# Substitutions in a minibinder against an FMN reductase

The target is NAD(P)H-dependent FMN reductase from Demequina.

Target sequence: MDTSGLRIGVILGSTRPRRRGESVAAWVMGQVGERDARYDLIDLRDHPLPLLDEPASASTGRYEHAHTQEWAATIARYDAFVIVCPEYNHGLPAALKNAVDYLWAEWLDKAAATVSYGNGGGQRSAEHLRNVLSAVGIAHVRPQVTLYNRDDFDGYTVTPNEHHLHGLEGMLGDLELWAAAMREVRAARES

Starting binder sequence: SDKYRDIRVLAFEDPNPIYLVYYLIERWLRDRGLNYYVIGLNYLYFNYARGKYLYVALVRKRRR

Predicted structure:
Amino acid sequence: MDTSGLRIGVILGSTRPRRRGESVAAWVMGQVGERDARYDLIDLRDHPLPLLDEPASASTGRYEHAHTQEWAATIARYDAFVIVCPEYNHGLPAALKNAVDYLWAEWLDKAAATVSYGNGGGQRSAEHLRNVLSAVGIAHVRPQVTLYNRDDFDGYTVTPNEHHLHGLEGMLGDLELWAAAMREVRAARES
Amino acid sequence: SDKYRDIRVLAFEDPNPIYLVYYLIERWLRDRGLNYYVIGLNYLYFNYARGKYLYVALVRKRRR
């Protein structure tokens, strides 16, 4: 299986001011520089999407609005995603759910991994996110990184330990493997 | 690259649940003398027209 040339988007799934997710995404981006796969930050703040305003189902691919077309073009570039996801009221952030809801084909037959954080580690939001991404045809990697607000942050700055580092390395390895596998699936479907 | 040369991807549709599909893949490989085992299995979505799930499996060659 060829894992060369993979492109992976690190989605910063929170848009609130003073978000812990900013330091988590920065930590992930700081760990990937020596990997063959190319990792790009996708900050939802840079992709202003109103609440879903497309009249046609995303499954049709008929996107009327420029913000949808730009978001579609962004997501289409990637083979897989790392989702940096807090837990808001036991679920994923509204902004992240909205961003997923806009598209269909651009998600389909790709892979994802989750770095969750929160008072309870974001574990409930990660489970909901897995369910949401399954509906748009994403293969989930089994390992994830879980960060607790009390134990794994100094204020808003993540303080990962050796177990977090090893967990991230293993998770990214599995993600890259599934990304390459799903790239083969997409190639086979287009022929 | 060569790091994963012993891994193959299988993509297929099946109406059965994931734990049964896992078993059926392992048996199918064994029955054909293919020296591989399942290291990962996902179902992605349901094809309503065909009444089947899309499955993707990763299989690795056993060392003798």

Every structure and outcome here is a computer prediction, and none is a laboratory measurement.

## The strands facing target A139 and W178

Q: Binder N42, on the second strand, rests against target A139 and W178. Relative to the parent (the best design so far, here the starting one), would N42I be expected to raise or lower binding?

A: Lower it, most likely. The candidate cannot be placed reliably on the target. The site may prefer asparagine's polar amide to a branched hydrocarbon.

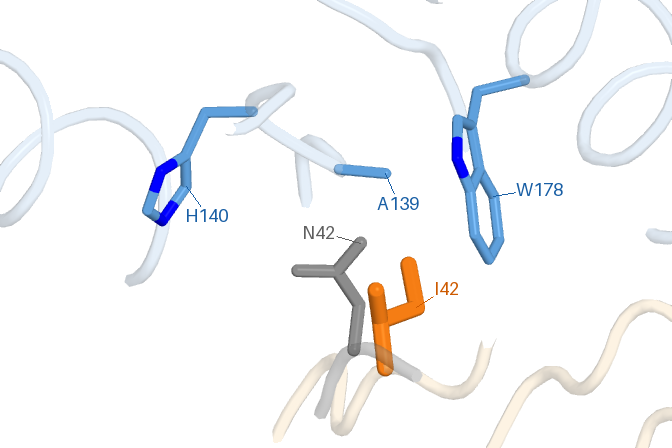
N42I near target A139, H140 and W178, with the old side chain gray, the new one orange and target residues blue. Each close-up shows one of several predicted models, with close polar atoms joined by dashes; the text follows the consensus of the predictions, so the two can differ.

Q: Binder L58, on the third strand, lies against target helix residues L177 and W178. How would L58W change the interaction?

A: It is predicted to weaken it greatly, leaving no dependable binding arrangement. The indole is probably too large for the space leucine fills.

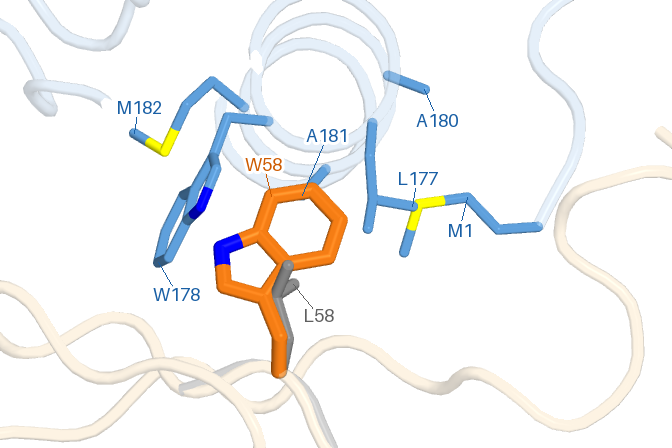
L58W laid onto the parent's pose, near target L177, W178 and A181.

Q: Binder S1 makes a backbone hydrogen bond to target T3, and binder L44 touches target G137 and A139. Is predicted binding better after S1A+L44I, or not?

A: It is worse, and the binder's placement becomes uncertain. Isoleucine branches nearer the backbone than leucine and may fit this target loop poorly, but either substitution could be responsible.

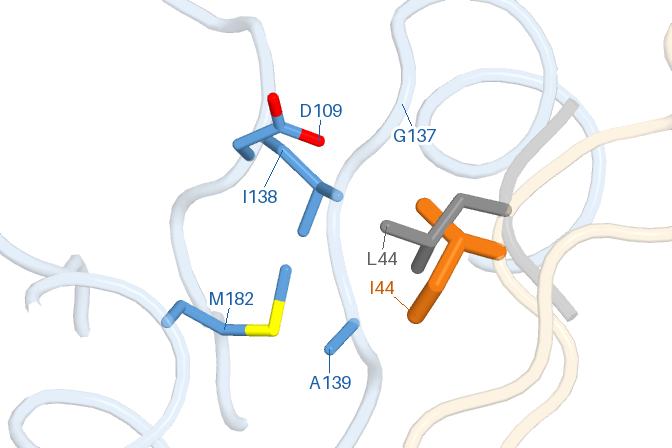
L44I beside target G137, I138 and A139.

Q: Binder G40, on the second strand, only grazes target W178. Does the G40Y candidate lose affinity?

A: Yes, a great deal of predicted affinity is lost, and no convincing complex forms. Glycine may leave room for the target's tryptophan that a tyrosine ring takes away.

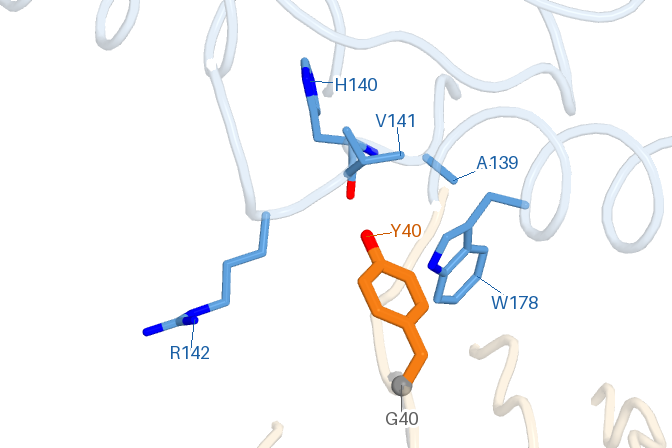
G40Y laid onto the parent's pose, near target H140, R142 and W178.

Q: Binder N42 meets target A139 and W178, while binder Y45 leans on target L108. Would N42L+Y45E be expected to raise or lower binding?

A: Lower it sharply, most likely, with no trustworthy contacts to inspect. Losing the amide may hurt, as suggested for N42I, and glutamate may suit a leucine neighbour poorly. Their effects cannot be separated here.

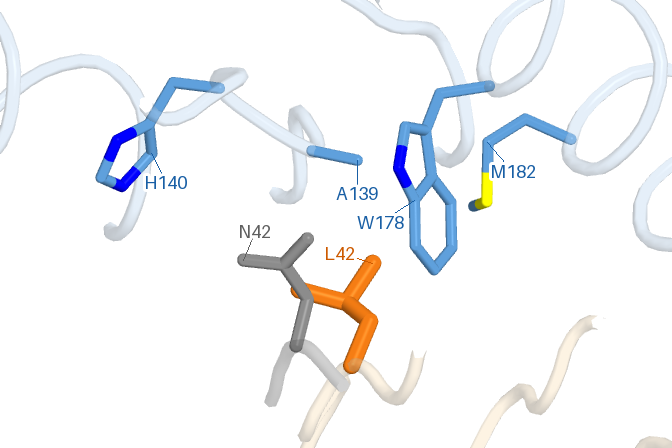
N42L among target A139, H140, W178 and M182.

## The N-terminal loop and neighbouring strands

Q: Binder Y4, in the opening loop, touches target T3 and L177, and its backbone hydrogen-bonds to that of target M1. How would Y4E change the interaction?

A: It would weaken it severely in the prediction, which no longer settles on a binding mode. Glutamate could still make the backbone bond, so the likelier cause is a charge replacing an aromatic ring beside the target's leucine.

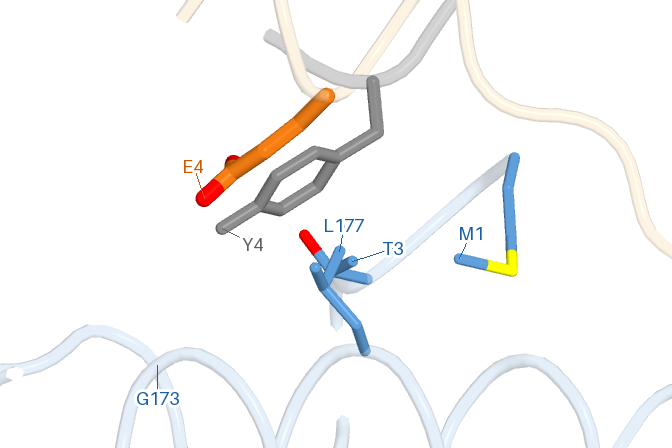
Y4E near target M1, T3, G173 and L177.

Q: Binder G40 has only glancing contact with target W178. Is binding better after G40F, or not?

A: It is predicted to be far worse, with no reliable placement. Phenylalanine fares like tyrosine, which points to bulk or the loss of glycine's flexibility more than to the hydroxyl.

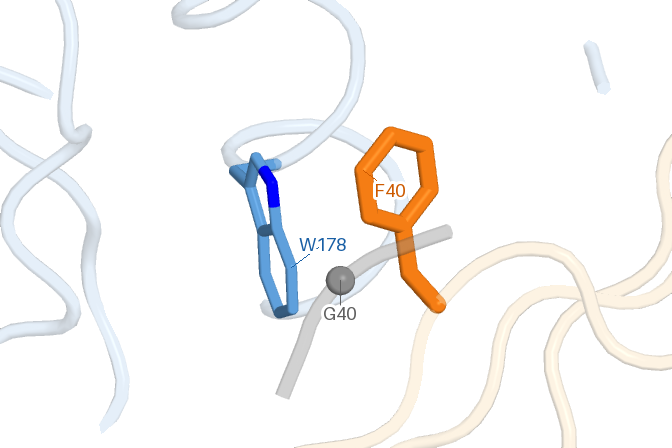
G40F beside target W178.

Q: Binder R8, on the first strand, brushes target M1, and binder L41, on the second, brushes target W178. Does the R8P+L41V candidate lose affinity?

A: Yes, predicted affinity falls steeply, and the complex is poorly defined. Proline lacks the backbone NH used in strand pairing and may disturb the binder's sheet, though neither substitution is tested alone.

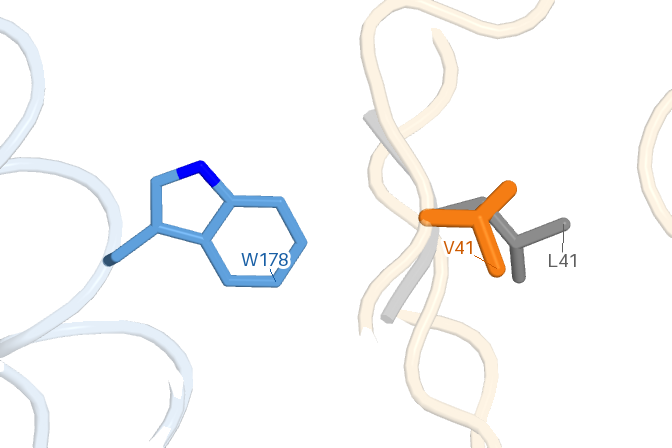
L41V beside target W178.

Q: Binder G40 skims target W178, while binder N42 sits against that residue and target A139. Would G40W+N42H be expected to raise or lower binding?

A: Lower it greatly, most likely. No credible bound arrangement emerges. The added rings may crowd this patch, consistent with the other aromatics at position 40, but each substitution's share is unknown.

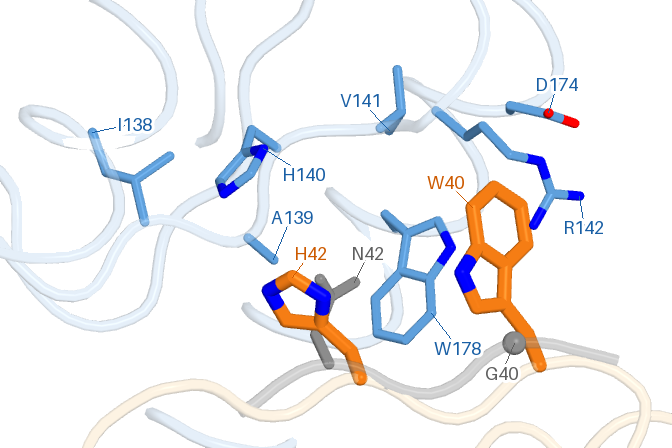
G40W+N42H near target A139, H140, R142 and W178.

## Around target L108, D109 and L177

Q: Binder Y45, on the second strand, contacts target loop residue L108. How would Y45A change the interaction?

A: It likely wouldn't change predicted binding, and the parent stays. Binder A45 has no consistent target contact, while binder L44 trades target G137 for M182. The tyrosine ring seems dispensable in this parent.

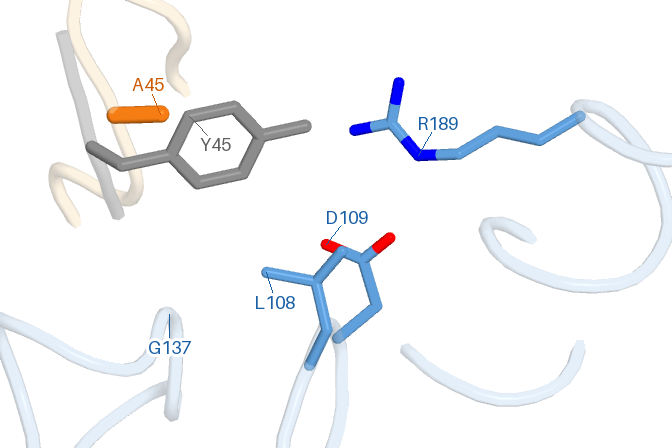
Y45A near target L108, D109, G137 and R189.

Q: Binder R8 lightly touches target M1, and binder L58 nestles against target L177 and W178. Is binding better after R8K+L58F, or not?

A: Modelled binding is much worse, and the binder's position is unresolved. Lysine keeps the charge at a marginal contact, making the larger residue at 58 the likelier cause, though this pair cannot establish that.

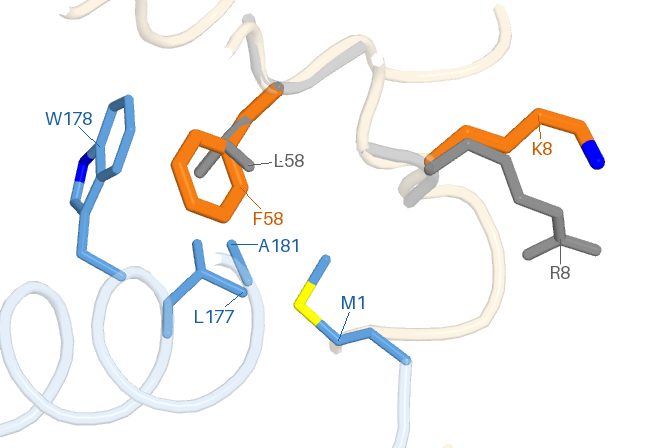
R8K+L58F laid onto the parent's pose, near target M1, L177, W178 and A181.

Q: L58F alone alters the same contact with target L177 and W178 while keeping binder R8. Does this candidate lose affinity?

A: Yes, a large loss is predicted, again without a dependable complex. L58F is therefore enough to do the damage. Together with L58W, it suggests a space that fits leucine but cannot take an aromatic ring.

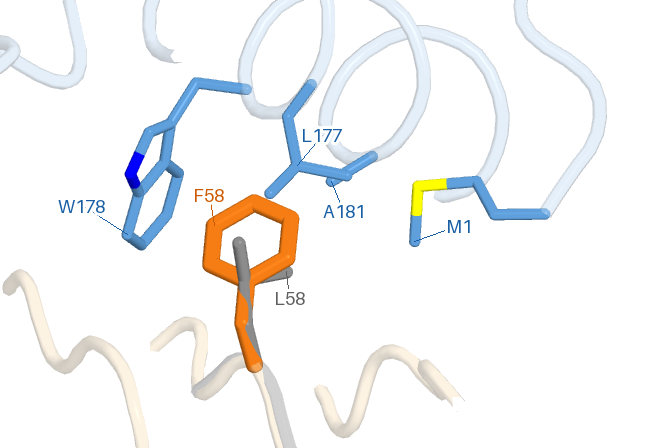
L58F laid onto the parent's pose, near target L177, W178 and A181.

Q: Binder R5 grazes target M1, and binder L54, on the third strand, hardly reaches target D109 and R189. Would R5A+L54R be expected to raise or lower binding?

A: Raise it greatly, most likely, and this candidate becomes the parent. Binder R54 forms a salt bridge with target D109, while binder A5 still only grazes target M1. Binder V9 takes over contact with target V185 from binder V56. Binder Y43 gains a backbone hydrogen bond to target S134, and binder Y45 reaches target G137. Pairing opposite charges is a plausible source of the gain, but R5A may also contribute.

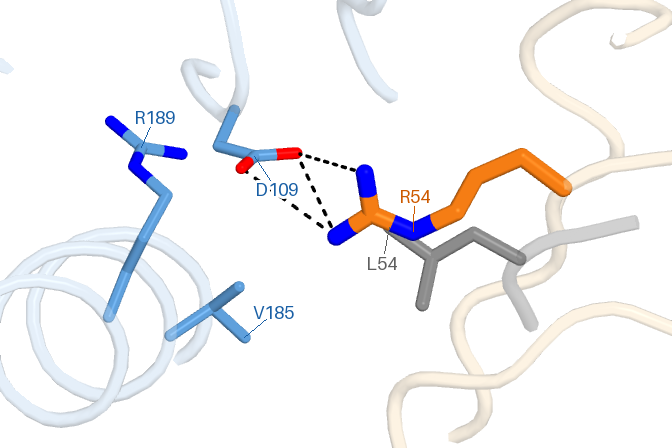
L54R near target D109, V185 and R189.

## The second strand, from target S134 to W178

Q: In the new parent, binder Y43 makes a backbone hydrogen bond to target S134. How would Y43R change the interaction?

A: It is predicted to strengthen it greatly, and Y43R is carried forward. Binder R43 itself scarcely meets target S134. Binder L44 exchanges a backbone hydrogen bond to that serine for a packing contact, and binder Y45 now bonds to it backbone to backbone. The benefit may come from the strand settling differently, since the arginine's own contacts do not explain it.

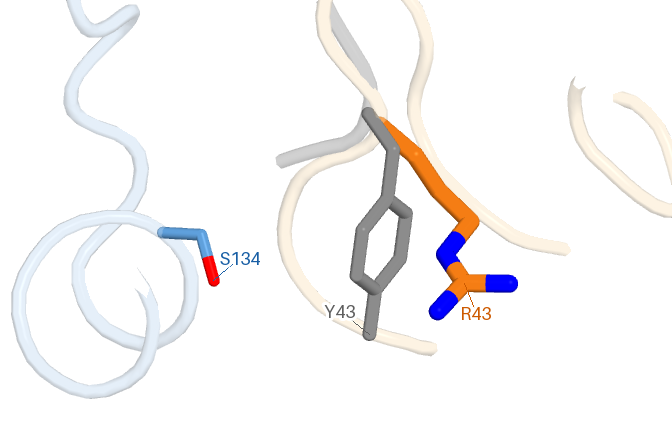
Y43R beside target S134.

Q: Binder G40 just brushes target W178, and binder L44 now rests on target S134 and G137. Is binding better after G40L+L44M, or not?

A: It is computed to be far worse, with no secure placement. Leucine may crowd the tryptophan, or the longer methionine may fit its patch poorly.

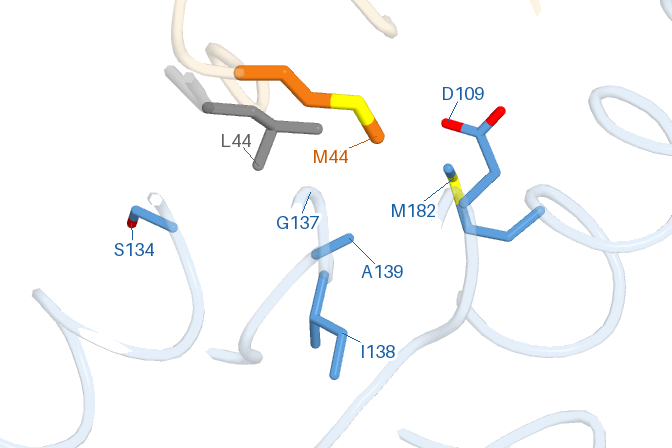
L44M near target S134, G137 and A139.

Q: G40L alone replaces the glycine that skims target W178 while keeping binder L44. Does this candidate lose affinity?

A: Yes, much predicted affinity is lost, so the parent is kept. Binder L40 and N42 both gain packing against target W178, while binder L44 loses its contact with target S134. The added side chain may push the strand out of its preferred position, a reminder that new contacts need not improve a design.

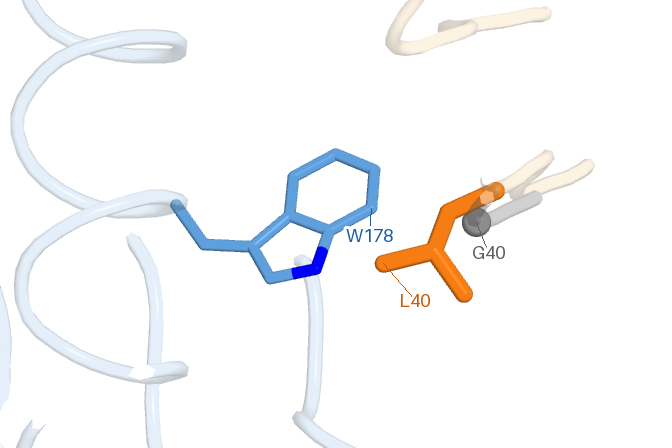
G40L beside target W178.

## The whole interface

The best design overall carries R5A+Y43R+L54R and is predicted to bind far better than the start, with a confidently modelled interface.

Final binder sequence: SDKYADIRVLAFEDPNPIYLVYYLIERWLRDRGLNYYVIGLNRLYFNYARGKYRYVALVRKRRR

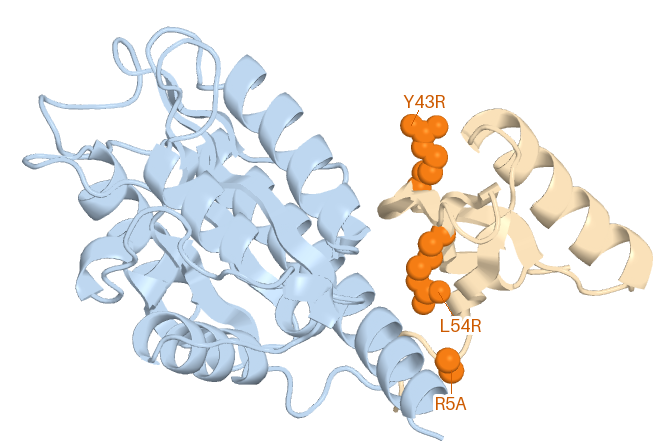
The final complex, with the target pale blue, the binder pale orange and the side chains of R5A+Y43R+L54R as orange spheres.

The predictions favor a well-fitted hydrophobic face against the target helix that carries L177 to V185. Binder Y4, I7 and L58 meet target L177, binder V56 and L58 meet target W178, and binder V9 and A11 meet target V185. Of these positions, only 4 and 58 are varied: tyrosine is preferred to glutamate at 4, and leucine to aromatic rings at 58.

On the binder's second strand, they favor glycine at 40 and asparagine at 42, which in the final model hydrogen-bonds to the backbone of target H140. Arginine is favored at 43. Leucine is the safest choice at 44, though its replacements appear only in pairs. Binder Y45 ends up against target W104, L108, A135 and G137, so its earlier tolerance of alanine may no longer hold. Opposite target D109, the predictions favor arginine at binder position 54, tested only alongside alanine at 5, despite the like charge of target R189 nearby.

In the binder, the predictions argue against bulky side chains at 40, aromatic rings at 58, glutamate at 4 and a hydrophobic replacement at 42, and less certainly against proline in the first strand.